Designing an antibody Fv against a Pedobacter cold shock protein

The target is a cold shock protein (beta-ribbon, CspA family) from Pedobacter: MRTTGKVKWFNSAKGFGFITPEDGGKDIFVHFSAIAGDSFRELNEGDSVEFELNEGKKGPEASNVTVL

The starting Fv, with its heavy chain (HC) and light chain (LC) each numbered sequentially: VH: QVQLQESGPGLVKPSETLSLTCTVSGGGYDVIFLNLGWIRQPPGKGLEWIGSINGSGTTLYNPSLKSRVTISVDTSKNQFSLKMNSMTAADTAVYYCARIGVRRRRRRRRYTEAWYDYWGQGTLVTVSS VL: QSALTQPPSVSGAPGQRVAISCTGSSADIDDGNVIHWYQQLPRTAPKLLIYGANKRPSGVPDRFSGSQSGTSASLVITGLQPEDEADYFCQSYLSGSSRFVFGTGTKVTVL

Predicted structure:
């Protein structure tokens, strides 16, 4: 359902990045449009996040991403 | 590095609507990924926040101005816009657009730090009959 | 009524130290009330000088430093130089109410 991880990197100019899942496994793609919450939609390296893991077109990706 | 440039009329008549644009270039940024603020400064006076917008079109407004301000984004033109209705002499100011930097903090609860890391040059708008 | 209060002016001779206070008076204060500072040279746009209370962006000399305790902050300029003559503004973002607030501004004069 909901999974946790840390932002590995996020390219604010391109609007995407990757999350290292806390439970191990491959890095998970995150698009800026998946960021939930307030008016500002960007992530910072090292942010702790909670998200839903989905199967996207190019592999696993995060949705409904909330900074913890 | 990102560059921001305000453009619009330098003179507006009382009761009319101000329309300004902020054109984004450089830095590899597509406007859809920017958080942007509009700020104004009457001559010889301090800075006043007008509002902010992200590239998805989500806005925040200064409550004292909210009833007459609209901020928007046109991603096809790489532009943000400010419209302000019912202009008066008190609205005479230099108008700036600026990029918002953001950092989220995680202490007892989540909160957001936000500041203006890149500013446009500003454009003077005079309200006069 | 949320405004950050700064002294209207401060002055110092070249080489001296000046300090600019920034004090919050707001019923809407939260943990995100971190102070940022801007330098505005005559007839130019403001430029980010200090963010996150005490961090300098690339290119800002280390003679500029910031500190903060609660809703009260200070910008210190050591080794004051003629080119430091400018207006200085503090700013916060009130995370709980999603509002930006600027300080009243301080003119620094180099004697």
């Amino acid at each position: 359902m909901r999974t946790t991880g840390k932002v590995k990197w996020f390219n604010s100019a391109k609007g995407f990045g990757f999350i290292t899942p806390e439970d191990g496994g491959k890095d998970i793609f995150v698009h800026f449009s998946a960021i939930a919450g307030d008016s500002f939609r960007e992530l910072n390296e090292g942010d702790s996040v909670e998200f839903e893991l989905n199967e996207g077109k190019k592999g696993p990706e995060a949705s409904n991403v909330t900074v913890l | 590095q990102v560059q921001l440039q305000e453009s619009g009329p330098g003179l507006v008549k009382p009761s009319e609507t101000l329309s300004l644009t902020c054109t984004v270039s450089g830095g590899g940024y597509d406007v859809i990924f920017l958080n942007l603020g509009w700020i104004r400064q009457p001559p010889g006076k301090g800075l006043e926040w007008i509002g902010s917008i992200n590239g998805s079109g989500t806005t925040l407004y200064n409550p004292s101005l909210k009833s007459r301000v609209t901020i928007s984004v046109d991603t096809s033109k790489n532009q943000f816009s400010l419209k302000m209705n019912s202009m008066t002499a008190a609205d005479t100011a230099v108008y700036y657009c600026a990029r918002i930097g953001v950092r989220r903090r995680r202490r007892r609860r989540r909160y957001t730090e936000a500041w203006y890391d890149y500013w446009g040059q500003g454009t003077l708008v005079t309200v006069s009959s | 009524q949320s405004a950050l209060t700064q002294p209207p002016s401060v002055s110092g001779a070249p080489g001296q130290r000046v300090a600019i206070s920034c004090t919050g008076s707001s019923a809407d204060i939260d943990d995100g009330n971190v102070i940022h500072w801007y330098q505005q040279l005559p007839r130019t746009a403001p430029k980010l000088l200090i963010y996150g209370a005490n961090k300098r962006p690339s290119g800002v000399p280390d003679r500029f430093s910031g500190s903060q305790s609660g809703t009260s902050a200070s910008l210190v300029i050591t080794g004051l130089q003629p080119e430091d003559e400018a207006d200085y503004f503090c700013q916060s973002y009130l995370s709980g109410s999603s509002r930006f607030v600027f300080g009243t501004g301080t003119k620094v004069t180099v004697l």

All structures and binding effects here are model predictions, so experiments might show something different.

1. What happens when LC Y93R puts a positive charge in place of an aromatic ring in CDR-L3? The modelled interaction gets weaker. Neither the starting design nor this variant settles into a reliable position on the target, so there are no contacts to explain the drop. The starting design remains the current lead.

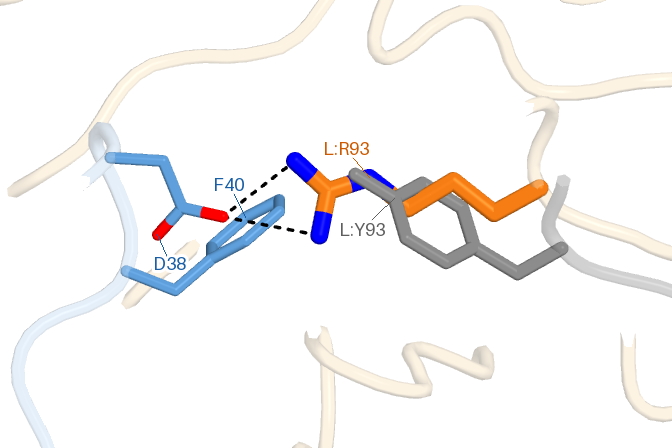
LC Y93R near target Asp38 and Phe40, with the old side chain in gray, the new one in orange and target residues in blue. The close-ups each come from a single predicted structure, whose polar contacts are dashed; the description keeps to bonds found in a majority of the models.

2. How does the Fv respond to HC Y29K/I32L/F33I/R99E? Predicted binding weakens. The variant removes two aromatic rings from CDR-H1, reshapes a hydrophobic side chain between them and reverses a charge at the base of CDR-H3. Its placement on the target is still uncertain, and with four changes made together, none can be singled out as the cause.

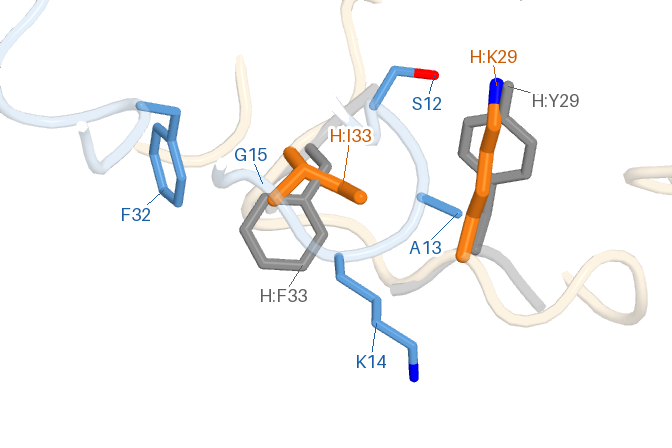
HC F33I and Y29K, shown with target Ser12, Ala13, Lys14, Gly15 and Phe32.

3. What about HC F33R/N54F/V102D/R110G, which touches all three HC loops? This variant also has a weaker modelled interaction than the current lead. CDR-H1 trades a ring for a charge, CDR-H2 gains a ring, and CDR-H3 becomes less positive. No dependable binding arrangement emerges to show which of these matters, and all four are dropped.

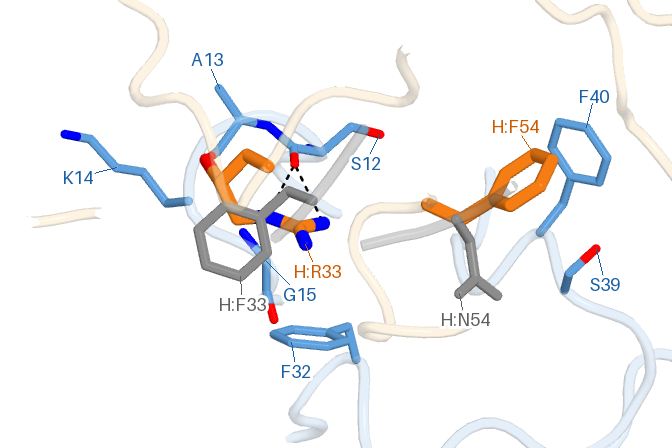
HC F33R and N54F, shown with target Ser12 to Gly15, Phe32, Ser39 and Phe40.

4. What does HC F33K do as a single change? The modelled interaction gets weaker. Here the loss belongs to one position, although the model offers no trustworthy contacts to account for it. Lysine may be a poor fit at this spot in CDR-H1, but that does not establish that an aromatic ring is required.

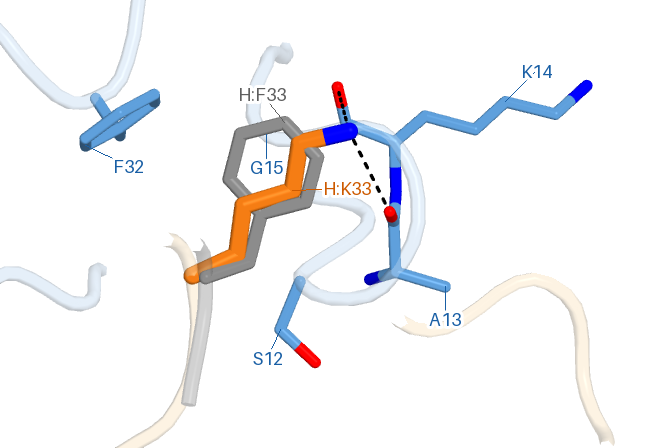
HC F33K beside target Ser12 to Gly15 and Phe32.

5. Does it matter if HC S56A removes a hydroxyl group from CDR-H2? Predicted binding stays about the same. Serine and alanine are both small, and the Fv lacks a well-defined position on the target with either one. The current lead keeps HC Ser56.

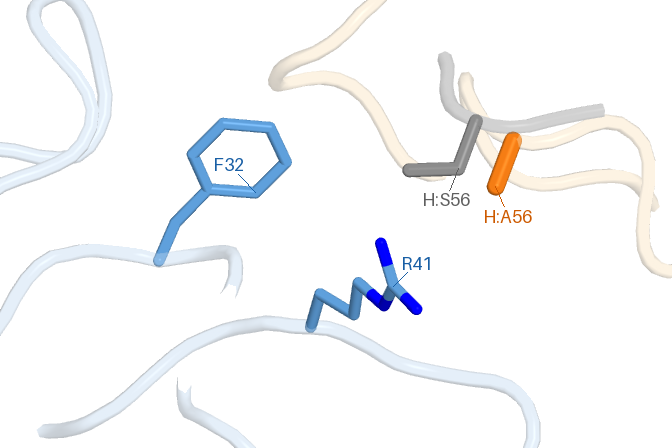
HC S56A with target Phe32 and Arg41.

6. How does HC R99I, a hydrophobic replacement at the base of CDR-H3, fare? It weakens the modelled interaction, again with no reliable complex to inspect. Residues at the base of this loop often help set its shape, so losing the arginine could have an indirect cost, though that is only a guess. HC Arg99 stays.

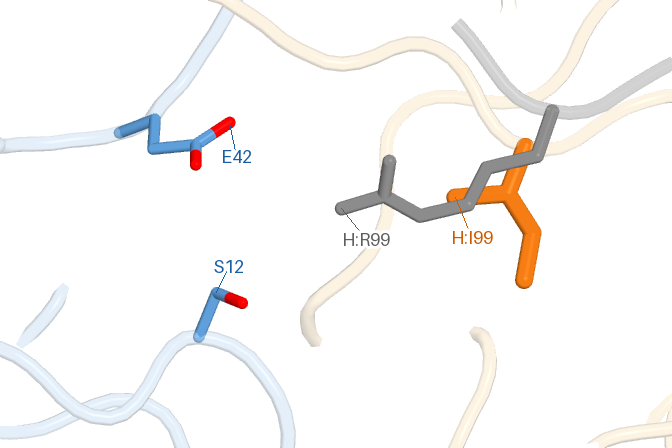
HC R99I with target Ser12 and Glu42.

7. Does HC R106K, within the run of arginines in CDR-H3, make a difference? The modelled interaction is essentially unchanged. Lysine preserves the positive charge and much of the reach of arginine, which may be why the swap matters little. The binding position remains unresolved, and the change is not kept.

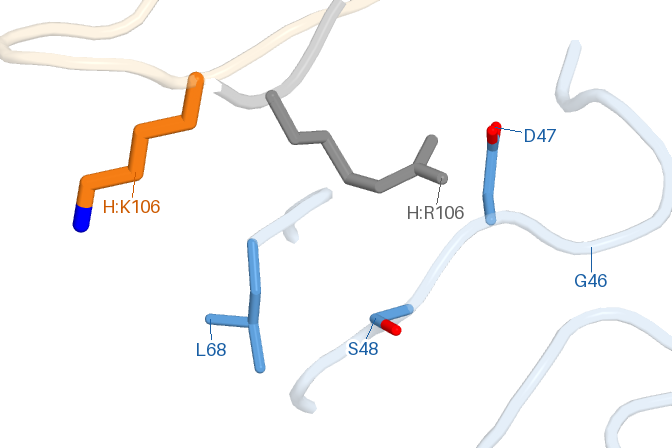
HC R106K with target Gly46, Asp47, Ser48 and Leu68.

8. What follows when HC G101R adds another arginine to CDR-H3? The modelled interaction gets stronger, and the Fv now takes up a well-defined position on the target. Where glycine had no side chain to offer, HC Arg101 lies against target Glu42 and forms a salt bridge with it. Pairing with this acidic loop residue plausibly anchors the Fv, and replacing a flexible glycine may also steady CDR-H3. This variant becomes the current lead.

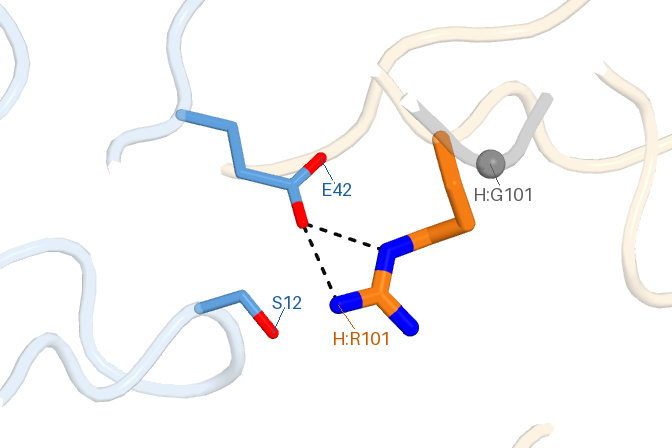
HC G101R with target Ser12 and Glu42.

9. What is the effect of HC I32E, which makes a hydrophobic CDR-H1 position acidic? There is little change in the modelled interaction. HC Ile32 rests against Phe32, in a helical part of the target, and the glutamate does the same. Its methylene groups can probably supply enough nonpolar surface for the ring, which suggests that this contact is not very selective. The current lead keeps isoleucine.

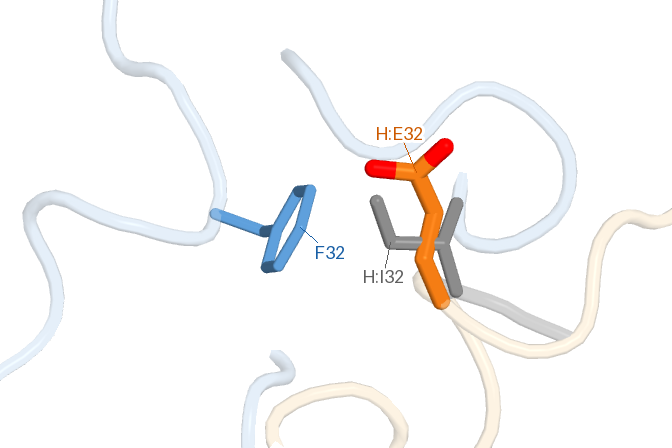
HC I32E beside target Phe32.

10. And if HC R103K exchanges one basic residue for another in CDR-H3? Predicted binding holds roughly level. The arginine only grazes target Asn44, whereas the lysine sits more fully against it and forms a salt bridge with target Asp47. These added contacts bring no clear gain, perhaps because a charge pair at the edge of an interface must compete with water. The change is set aside.

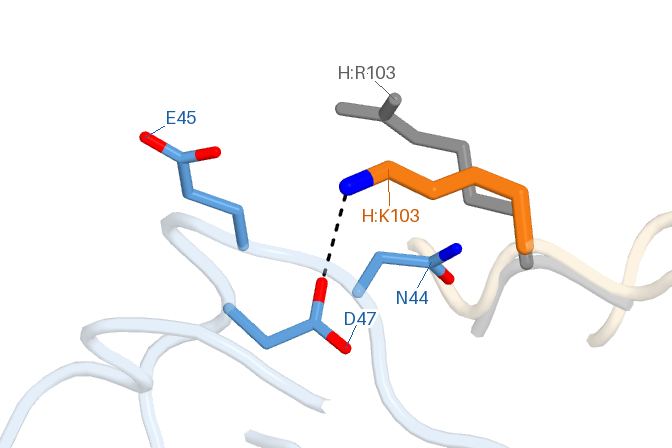
HC R103K with target Asn44, Glu45 and Asp47.

11. Does HC S56A behave differently now that HC Arg101 is present? Once more, the modelled interaction hardly moves. The serine brushes target Phe32 and Arg41, while the alanine makes no lasting contact. Elsewhere, the backbone of HC Val102 gains a hydrogen bond to target Glu42. The serine's light contacts appear dispensable, but removing them gives no net advantage, so the current lead stands.

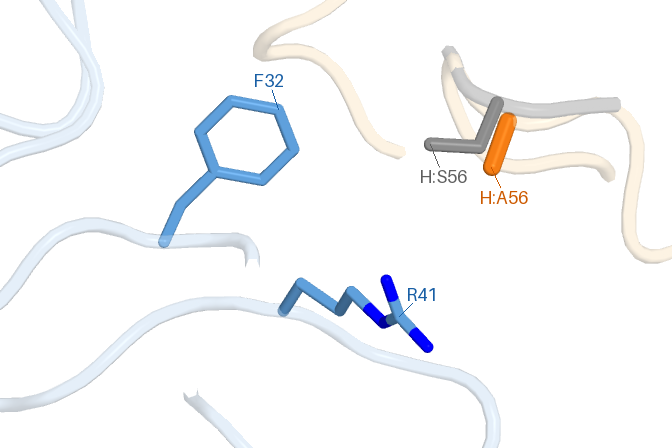
HC S56A on the Arg101 background, with target Phe32 and Arg41.

12. What comes of combining HC D30Y/I32E/F33S/S56G? The modelled interaction grows stronger. HC Phe33 lay against target Ala13, Lys14, Gly15 and Phe32. The smaller serine keeps the Phe32 contact and hydrogen bonds to the backbone of target Ser12 and Ala13. HC Glu32 stays against target Phe32 and adds a backbone hydrogen bond to target Arg41. HC Tyr30 skims target Ala13, where aspartate had no steady contact, and HC Gly56 retains only a faint touch on target Arg41. The HC Val102 backbone bond to target Glu42 also appears. A short polar side chain may suit the exposed backbone around target Ala13, but no single change can take the credit, and I32E alone was neutral. All four carry forward into the current lead.

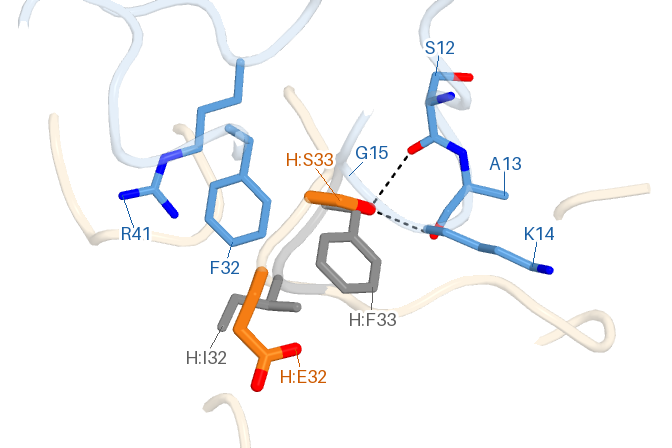
HC F33S and I32E with target Ser12 to Gly15, Phe32 and Arg41.

13. How does the interface take HC R104W, a large aromatic residue in CDR-H3? The modelled interaction gets much weaker. HC Arg104 forms a salt bridge with target Asp38, hydrogen bonds to the backbone of target Phe40 and Glu42, and rests on target Val67. Tryptophan keeps only the Glu42 bond and the Val67 contact. Other links go too: the HC Thr112 hydrogen bond to target Asp38, the HC Glu32 backbone bond to target Arg41, and the HC Thr58 contact with target Ser39. Arginine's charge and multiple hydrogen bond donors seem to hold this target loop in a way that a neutral ring cannot. HC Arg104 is retained.

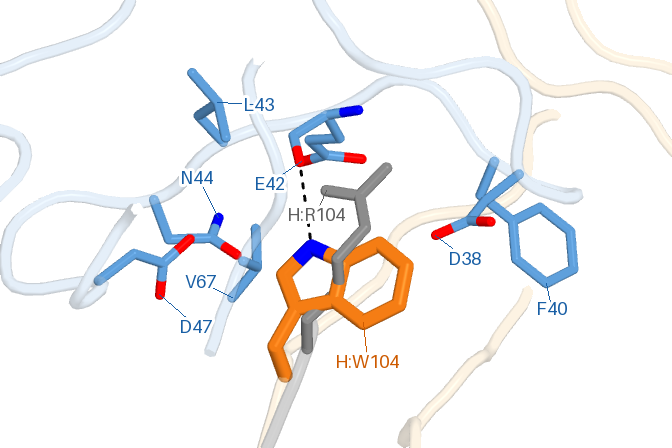
HC R104W with target Asp38, Phe40, Glu42 and Val67 among the residues drawn.

14. What does HC N35D, an amide-to-acid swap of nearly equal size in CDR-H1, do? Predicted binding falls sharply. Both residues lie against target Phe40 and hydrogen bond to the backbone of target Arg41, so the contacts alone do not explain the result. One possibility is that a negative charge is costly to bury beside the Phe40 ring, with acidic target Glu42 nearby. The current lead keeps its asparagine.

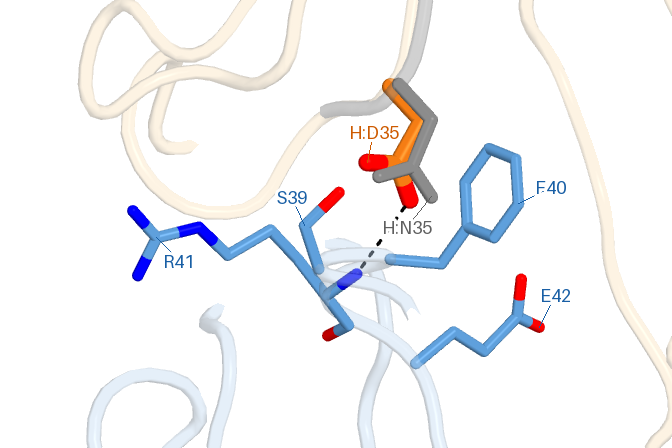
HC N35D with target Ser39, Phe40, Arg41 and Glu42.

15. What happens when HC R101Q puts a long, neutral polar side chain in CDR-H3? The modelled interaction becomes far weaker. Glutamine makes only glancing contact with target Glu42, and both the salt bridge and the neighboring HC Val102 backbone bond to Glu42 are lost. A new contact between HC Ala114 and target Phe40 does not make up for them. Since arginine outperforms both glycine and glutamine, its charge and reach probably matter more than simply having a side chain here. HC Arg101 stays.

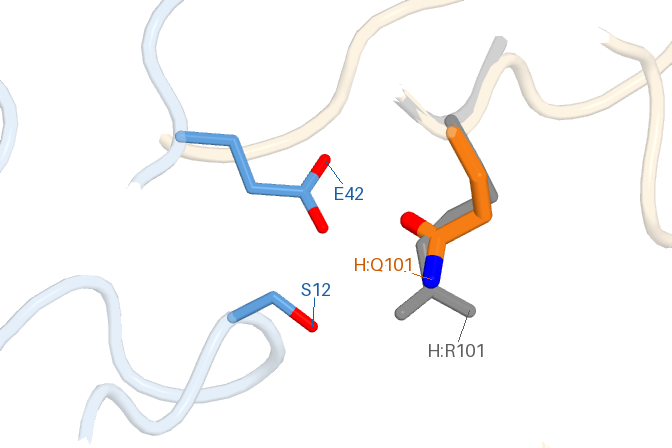
HC R101Q with target Ser12 and Glu42.

16. What results from HC G57R, which replaces a glycine in CDR-H2? The modelled interaction gets much stronger. Neither glycine nor arginine makes steady contact with the target, but the surrounding residues shift. HC Asn54 moves its packing from target Arg41 to Phe40, HC Thr58 gains a hydrogen bond to target Arg41, and HC Leu60 comes to rest on target Ser39. Meanwhile, the HC Glu32 backbone bond to target Arg41 and the HC Ser33 bond to target Ser12 disappear. The effect looks indirect: arginine may favor a CDR-H2 shape that fits the target loop better, or its charge may suit the net acidic target. This variant becomes the current lead.

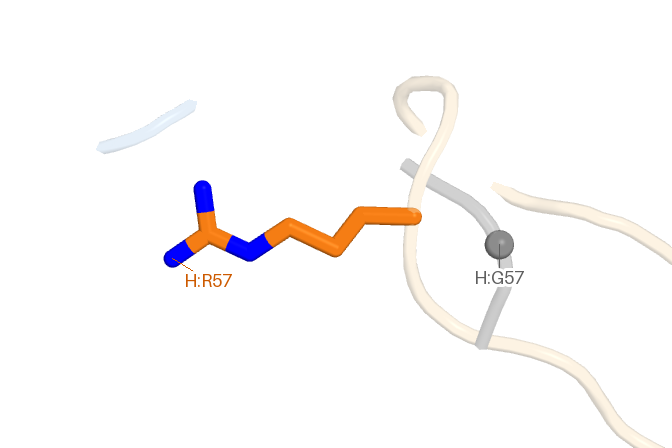
HC G57R, with no target residue close enough to be drawn.

17. How does HC Y30Q/N35Y/R110I fare together with LC Y93A? The modelled interaction is far weaker, and the Fv no longer has a reliable position on the target. In the current lead, HC Tyr30 lightly touches target Ala13 and Lys14, and HC Arg110 rests on target Leu68. HC Asn35 and LC Tyr93 both contact target Phe40, with the asparagine also bonding to the backbone of target Arg41. A bulky tyrosine at HC position 35 could crowd Phe40 while alanine at LC position 93 removes its support, but the four effects cannot be separated. None of the changes is kept.

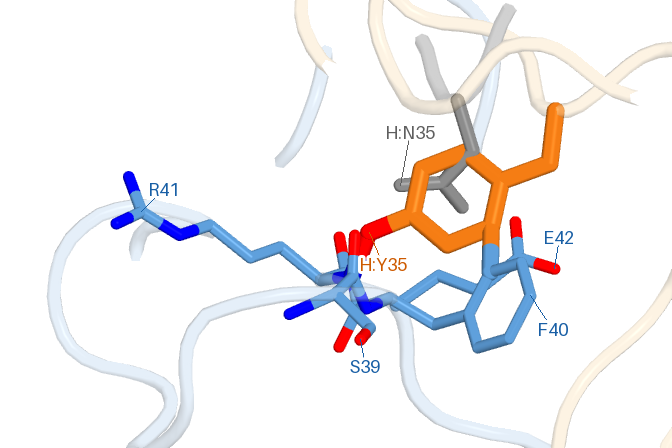
HC N35Y with target Ser39, Phe40, Arg41 and Glu42.

The best design overall is variant 16, which carries HC D30Y/I32E/F33S/S56G/G57R/G101R. It has a confidently modelled interface and far stronger predicted binding than the starting design.

Its sequence is: VH: QVQLQESGPGLVKPSETLSLTCTVSGGGYYVESLNLGWIRQPPGKGLEWIGSINGGRTTLYNPSLKSRVTISVDTSKNQFSLKMNSMTAADTAVYYCARIRVRRRRRRRRYTEAWYDYWGQGTLVTVSS VL: QSALTQPPSVSGAPGQRVAISCTGSSADIDDGNVIHWYQQLPRTAPKLLIYGANKRPSGVPDRFSGSQSGTSASLVITGLQPEDEADYFCQSYLSGSSRFVFGTGTKVTVL

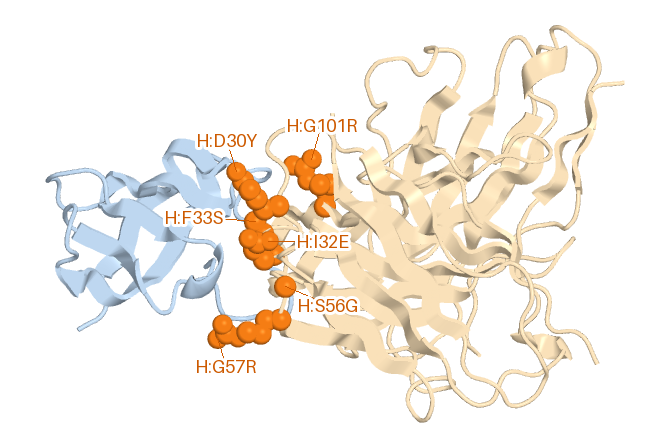
The final complex, with the target in pale blue, the binder in pale orange and side chains that differ from the start as orange spheres.

The predictions favor a binder that grips the target loop from Asp38 to Glu42, with an arginine for each of its two acidic residues. HC Arg101 pairs with target Glu42, while HC Arg104 pairs with target Asp38 and bonds to the loop's backbone. Between those acids, target Phe40 is best surrounded by uncharged side chains: HC Asn35, Asn54, Ile100, Val102, Thr112 and Ala114, along with LC Tyr93 and Phe100. Small, neutral polar residues supply further hydrogen bonds, from HC Asn35 and Thr58 to target Arg41, HC Asn54 to target Ser39, and HC Thr112 to target Asp38.

Around this core, the favored design places HC Tyr29 and Ser33 at target Ala13, HC Glu32 and Ser33 at target Phe32, and HC Arg104 and Arg110 at target Val67 and Leu68, respectively. The models also strongly prefer arginine to glycine at HC position 57, despite its lack of direct contact, whereas conservative swaps at HC positions 56, 103 and 106 make little difference. They argue against giving up the arginines at HC positions 101 and 104 or placing an acid beside target Phe40 at HC position 35. With less structural evidence, they also disfavor lysine at HC position 33, isoleucine at HC position 99 and arginine at LC position 93.